# Mutating a minibinder against a Sphingomonadaceae RNase H domain protein

The target is an RNase H type-1 domain-containing protein from Sphingomonadaceae, possibly just one domain of it: MASRANLDHKRAMSRPRIKVFFDGGCRPNPGAIEAAAVIRGEAHVFADLGHGTNHDAEWTALVKALDLATSLGFRDIELIGDALPVVRQANAALKRGSALDRHEAAFLDLCRDAPPGRIRWIKREQNLAGIALARRHPR

The starting design is a 68-residue minibinder: MEETEEERAERLLEAAMEAMRQSFKFLRETGDKEKAKEIFRRVYISRGGSEEELKKHWDLFEDDEFEE

Predicted complex (target, then binder):
Amino acid sequence: MASRANLDHKRAMSRPRIKVFFDGGCRPNPGAIEAAAVIRGEAHVFADLGHGTNHDAEWTALVKALDLATSLGFRDIELIGDALPVVRQANAALKRGSALDRHEAAFLDLCRDAPPGRIRWIKREQNLAGIALARRHPR
Amino acid sequence: MEETEEERAERLLEAAMEAMRQSFKFLRETGDKEKAKEIFRRVYISRGGSEEELKKHWDLFEDDEFEE
């Protein structure tokens, strides 16, 4: 049977438990930023985000999603989005430990207290947060 | 008429979102982790998901979200 020390080691190596999907965009691009997060099937649409590009919107969604999840008391967080450049940039910022732009600065500021355990890319067709934004623009 | 790949993906996302919402609502209300997992699977399948899709894509929902 596994010892308590062995079980504790397994826990330290396990994947982050709380999946937080994020998605951002603007219509038109550039334009008013929209962003949403989905946590445990609940959609959260963020308001009053200003203006920018699709890149700005995706970054805003990432930062807002992490802040929301942390404020709700979640730890052990996996951030999941479909903007590969933003996911790569966020991971690089975590590894580097210093910010190269304002988005990275906002992100790393949150990470001082509550870093995500993982930031992962997923294809658009699998991003739950995209459904939250799509509902705002019915066909 | 056949469903497009995009329509299928959208339908499966809606199914997963609803399954997550119902299962975590139940978990919050009762604390019953095993029943919450059962509800997730049942709702996902009933809304057009498959066991194959569940195994391939949703390991991030089944084990990690419900475990201590």

The site combines hydrophobic target residues (F21, V38, L128, I131) with basic ones (R17, K19, R40). The binder's first helix runs from target E125 past I131 to R40 and G41. Its third helix lies against target F21 and L128, and its acidic tail reaches the basic residues. All structures and binding effects here come from computation, not experiment.

## Step 1: L13A/D59K/E67Q

Binder L13, in helix 1, rests against target E125 through L128 and I131. Binder D59, in helix 3, has no stable partner, and tail residue E67 hydrogen-bonds through its backbone to target R17.

Predicted affinity falls, so the starting design stays. A13 reaches only target I131, K59 finds no partner, and Q67 merely grazes target R15. Lost leucine packing is a likely cause, though the three mutations are not separated.

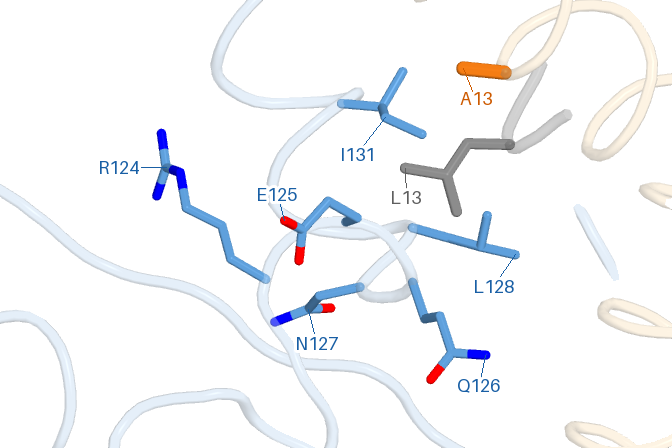
L13A beside target R124 through L128 and I131, with the old side chain gray, the new one orange and target residues blue. Throughout, dashed lines are the polar contacts of just the one model drawn; the text goes by what most predictions agree on, which may be fewer bonds.

## Step 2: F61Y

Binder F61, in helix 3, sits against target F21 and L128. Tyrosine adds a hydroxyl to that ring.

The mutation is predicted to boost binding and gives a new running best. Y61 itself has no consistent contact in this model, and binder E67 loses its backbone bond. However, binder D59 gains a backbone hydrogen bond to target K19 and a salt bridge to target R120, while binder L60 meets target Q126. The benefit may come from helix 3 settling differently.

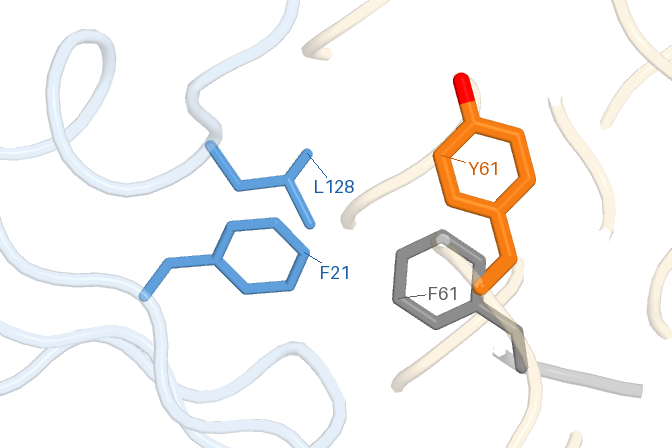
F61Y with target F21 and L128.

## Step 3: R28E

This reverses the charge of binder R28, a helix 1 residue with no lasting target contact.

Predicted affinity is about unchanged, and R28 is kept. E28 forms a salt bridge with target R40, but an exposed ion pair may barely repay the cost of shedding water.

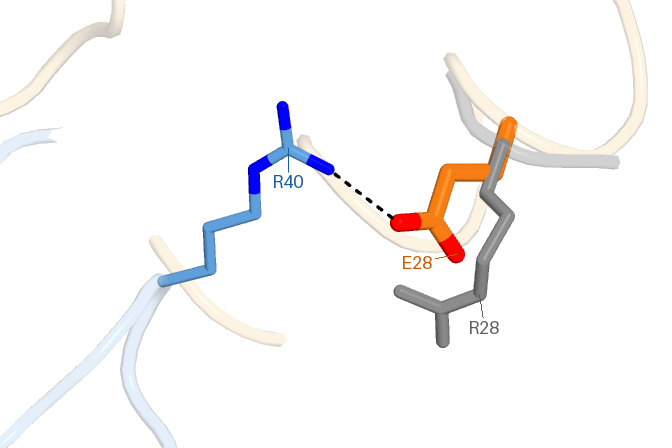
R28E with target R40.

## Step 4: F24L/L60E/E62Y

Binder F24, in helix 1, leans on target R40, and binder L60 on target Q126. In the tail, E62 makes a backbone hydrogen bond to target K19.

The variant is inferior by the score and is dropped. L24 and Y62 keep the old contacts, and E60 pairs with target R120 and touches target I122. Binder D59 loses its links to target K19 and R120, so the new bridge may simply replace an old one. Like charges also approach each other, with binder R28 near target R40 and binder D64 near target E78, perhaps offsetting a new bridge from D64 to target K19.

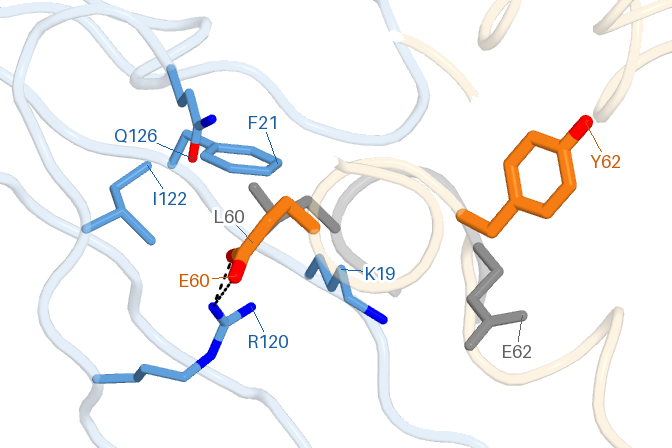
L60E/E62Y with target K19, F21, R120, I122 and Q126.

## Step 5: M17L

Binder M17, midway along helix 1, covers target V38, G41, A43 and I131.

The swap is predicted to be harmless but brings no gain, so it is not adopted. Leucine keeps all those contacts except target A43, suggesting that either hydrophobic side chain covers the patch adequately.

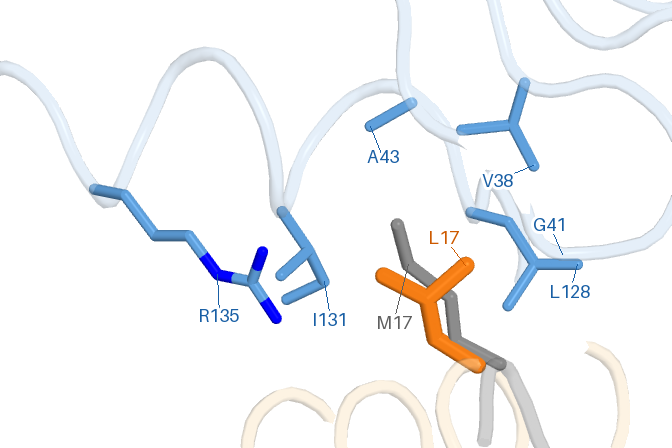
M17L among target V38, G41, A43, L128, I131 and R135.

## Step 6: E10P/D63I/E65Q

Binder E10, in helix 1, touches target I131. In the tail, D63 contacts target I18 and pairs with target R40, while E65 lies against target P16.

By the score this is roughly a tie, and the running best stands. P10 and Q65 only brush the target, and I63 has no regular contact. Binder L60 and Y61 gain packing on target R120 and L128 respectively, while binder E62 loses its backbone bond. Gains and losses may cancel.

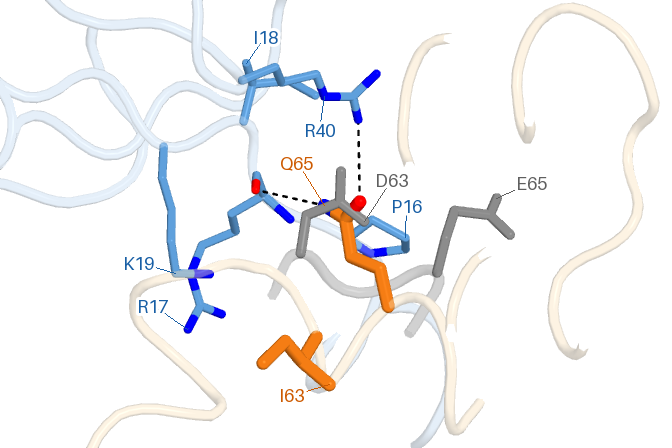
D63I/E65Q with target P16 through K19 and R40.

## Step 7: E65D

Binder E65, still against target P16, is shortened by one carbon and keeps its charge.

Predicted binding hardly moves, so glutamate stays. D65 forms a salt bridge with target R40, and binder D64 trades packing on target P16 for a backbone hydrogen bond to it. The tail seems to have several comparable arrangements.

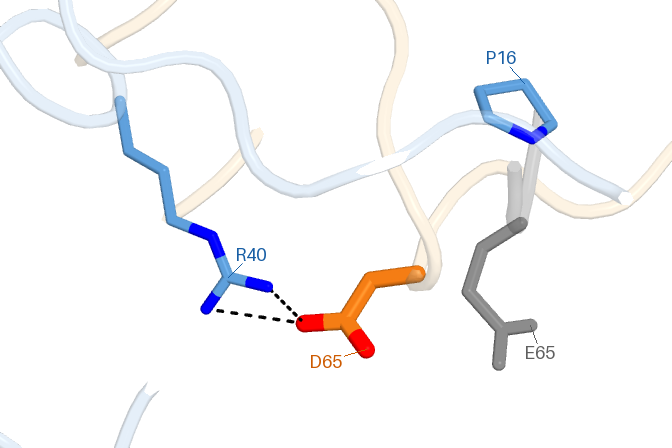
E65D with target P16 and R40.

## Step 8: M17L/R21K/E68N

Binder M17 covers the patch around target V38. A turn further on, binder R21 lies over target G41 and E42, while the terminal E68 has no fixed partner.

Together the mutations are predicted to be helpful, and all are carried forward. L17 contacts target V38 and G41, K21 keeps arginine's partners, and N68 stays free. Binder Y61 now reaches target L128, and binder E62 and D64 engage target P16. Since M17L alone is neutral, the other mutations or the combination probably matter, but the contacts do not say which.

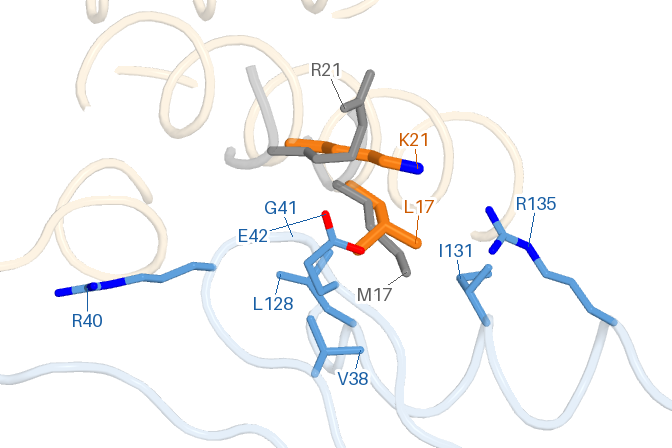
M17L/R21K with target V38, R40, G41, E42, L128, I131 and R135.

## Step 9: D63L

Tail residue D63 touches target I18 and forms a salt bridge with target R40. Leucine removes its charge.

Predicted affinity rises, and L63 joins the running best despite having no persistent contact. Binder D59 and E62 gain contacts with target K19, and binder L17 reaches target I131, though some packing is lost elsewhere. The effect looks indirect, perhaps through a rearranged tail, in which E65 now pairs with target R40.

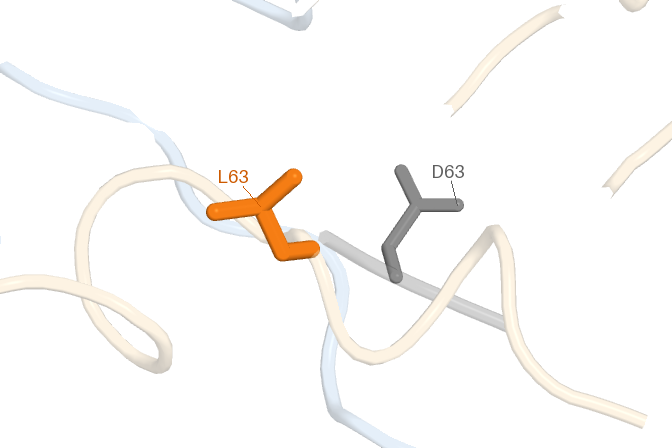
D63L, with the old binder laid onto the new pose and no target residue near enough to draw.

## Step 10: R28I

Binder R28 now just skims target E42. Isoleucine puts a branched hydrophobic group there.

This is predicted to diminish binding sharply, and it is discarded. I28 hardly reaches target R40, and the salt bridges from binder D59 to target K19 and from binder E65 to target R40 disappear. Given that glutamate is tolerated in step 3, the position may prefer a polar, helix-friendly residue. Its own contacts do not explain so large a drop.

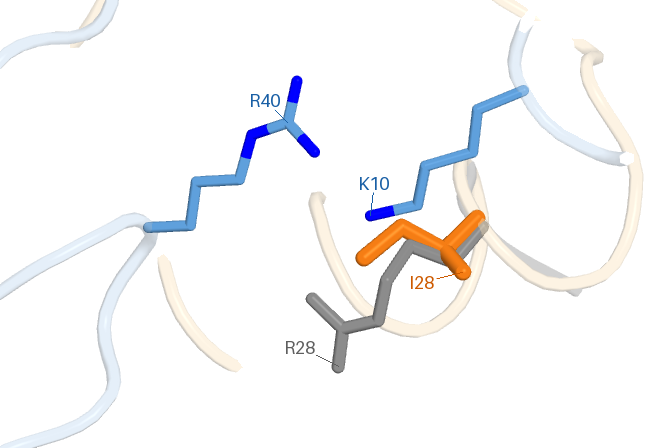
R28I with target K10 and R40, the old binder laid onto the new pose.

## Step 11: E65Q

Binder E65 lies along target R40 and forms a salt bridge with it. Glutamine has a similar shape without the charge.

The mutation is predicted to be harmful, so E65 remains. Q65 moves to target P16, and binder D59 loses its bridge to target K19. The charge probably matters here, consistent with aspartate being tolerated. In step 6, the different background and accompanying mutations may mask this cost.

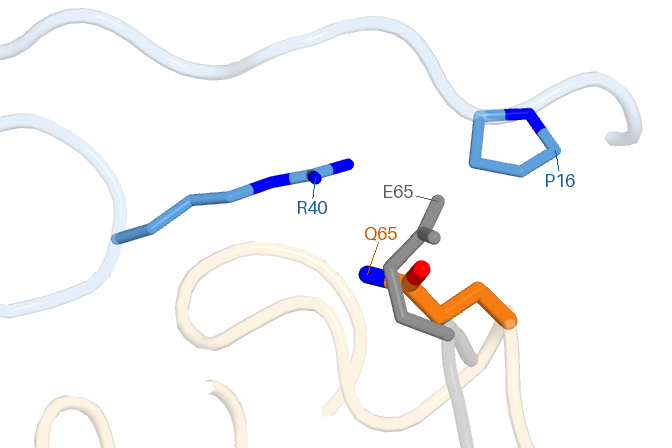
E65Q with target P16 and R40.

## Step 12: L17M

Binder L17, touching target V38, G41 and I131, reverts to methionine.

The two designs are about level by the score, and leucine is retained. M17 contacts target V38, L128 and I131. As in step 5, the two side chains appear interchangeable.

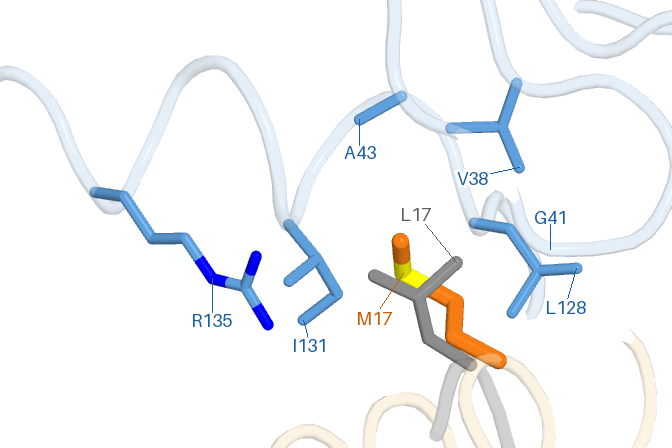
L17M among target V38, G41, A43, L128, I131 and R135.

## Step 13: H57Y

Binder H57, in helix 3, rests on target Q126. Tyrosine offers a larger ring.

Predicted affinity falls, and histidine is kept. Y57 still sits on target Q126 and nothing else notably changes, so the contacts leave this result unexplained.

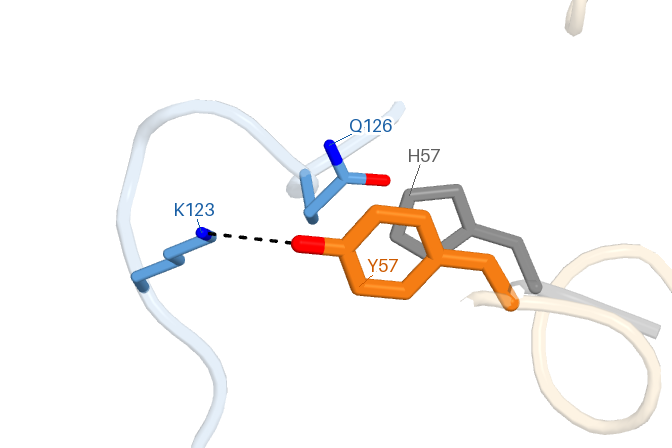
H57Y with target K123 and Q126.

## Step 14: E6K

Binder E6, early in helix 1, forms a salt bridge with the target's last residue, R139.

The charge reversal is inferior by the score and is not kept. K6 has no stable target contact. Replacing an attraction to arginine with a like charge is the likely cost.

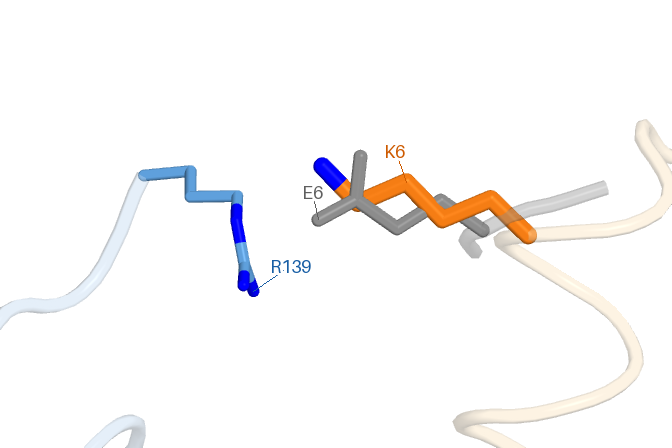
E6K with target R139.

## Step 15: F24Y

Binder F24 lies against target R40, and the mutation gives its ring a hydroxyl.

The change is predicted to diminish binding, so phenylalanine stays. Y24 still contacts target R40, and binder M20 and H57 gain contacts, but binder D59 and E62 lose contacts with target K19. The hydroxyl may disturb how helix 3 and the tail settle.

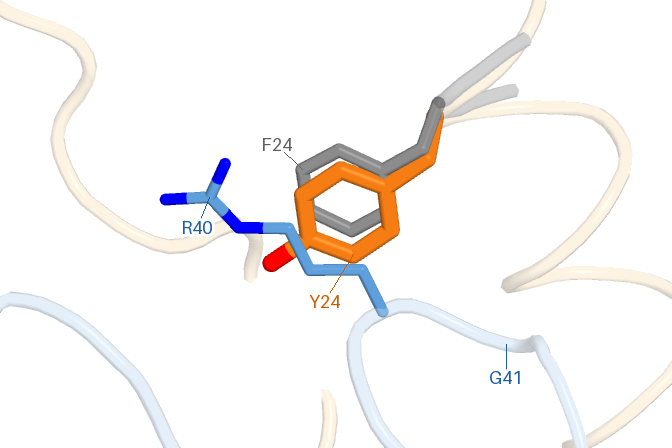
F24Y with target R40 and G41.

## Step 16: A16F

Binder A16, in helix 1, only just reaches target L128. Phenylalanine is much bulkier.

The variant is superior by the score and becomes the running best. F16 packs against target L128, and the binder shifts so that its M20 meets target G41 and L128. Packing on target E125 is lost, as is that of binder H57 on target Q126. Fuller coverage of the hydrophobic patch plausibly outweighs those polar-edge contacts and a new approach of binder K33 to target R17.

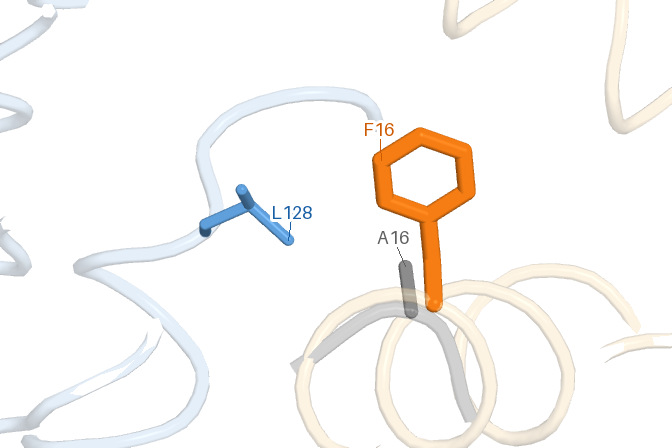
A16F with target L128.

## Step 17: L17D/Y61W/D64P

Binder L17 covers target V38, G41 and I131. Binder Y61 now contacts target F21 and L128 and hydrogen-bonds to the backbone of target Q126. Binder D64 holds target R17 through packing and a backbone hydrogen bond, and pairs with target K19.

Predicted affinity falls steeply, and the running best is unchanged. The variant cannot be placed reliably on the target, so its contacts are unknown. Aspartate would bring charge into a hydrophobic patch, tryptophan lacks tyrosine's hydroxyl, and proline removes both a charge and a backbone NH. Any of these could contribute.

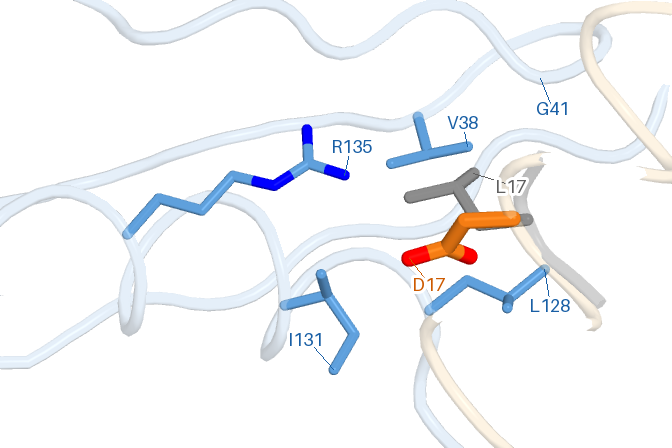
L17D laid onto the earlier design's pose, with target V38, G41, L128, I131 and R135.

## The overall best design

The best design comes from step 16 and carries A16F/M17L/R21K/F61Y/D63L/E68N: MEETEEERAERLLEAFLEAMKQSFKFLRETGDKEKAKEIFRRVYISRGGSEEELKKHWDLYELDEFEN

It is far superior to the start by the score, and its interface is modelled with confidence.

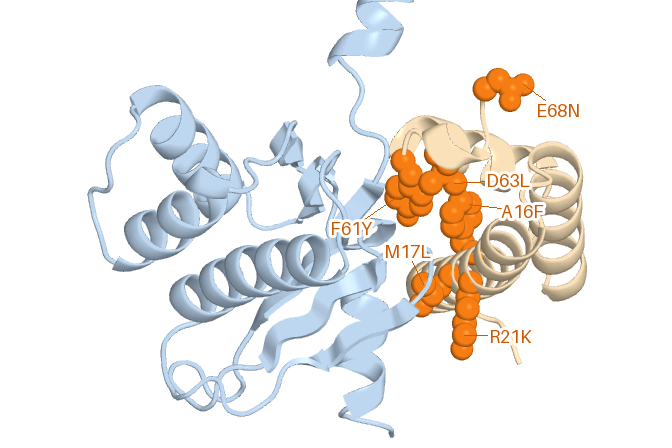
The final complex, with the target pale blue, the binder pale orange and side chains that differ from the start as orange spheres.

## What this target wants from a binder

The predictions favor a hydrophobic face on helix 1, with binder L13, F16, L17 and M20 covering target V38, G41, L128 and I131. Phenylalanine is preferred to alanine at position 16, while leucine and methionine serve equally at 17. At binder position 24, against target R40, phenylalanine is favored over tyrosine. The reverse holds at 61, where the final tyrosine contacts target F21 and L128 and bonds to the backbone of target Q126.

Around that core, the predictions favor selected acids facing the target's arginines, notably binder E6 for target R139 and binder E65 for target R40. The tail also makes backbone hydrogen bonds to target R17 and K19. Not every acid helps, since leucine is preferred to aspartate at binder position 63.

The single mutations to avoid, as predicted, are E6K, F24Y, H57Y, E65Q and especially R28I. Shrinking binder L13 or putting a charge at binder position 17 or 60 also looks risky, although that evidence comes only from combined mutations.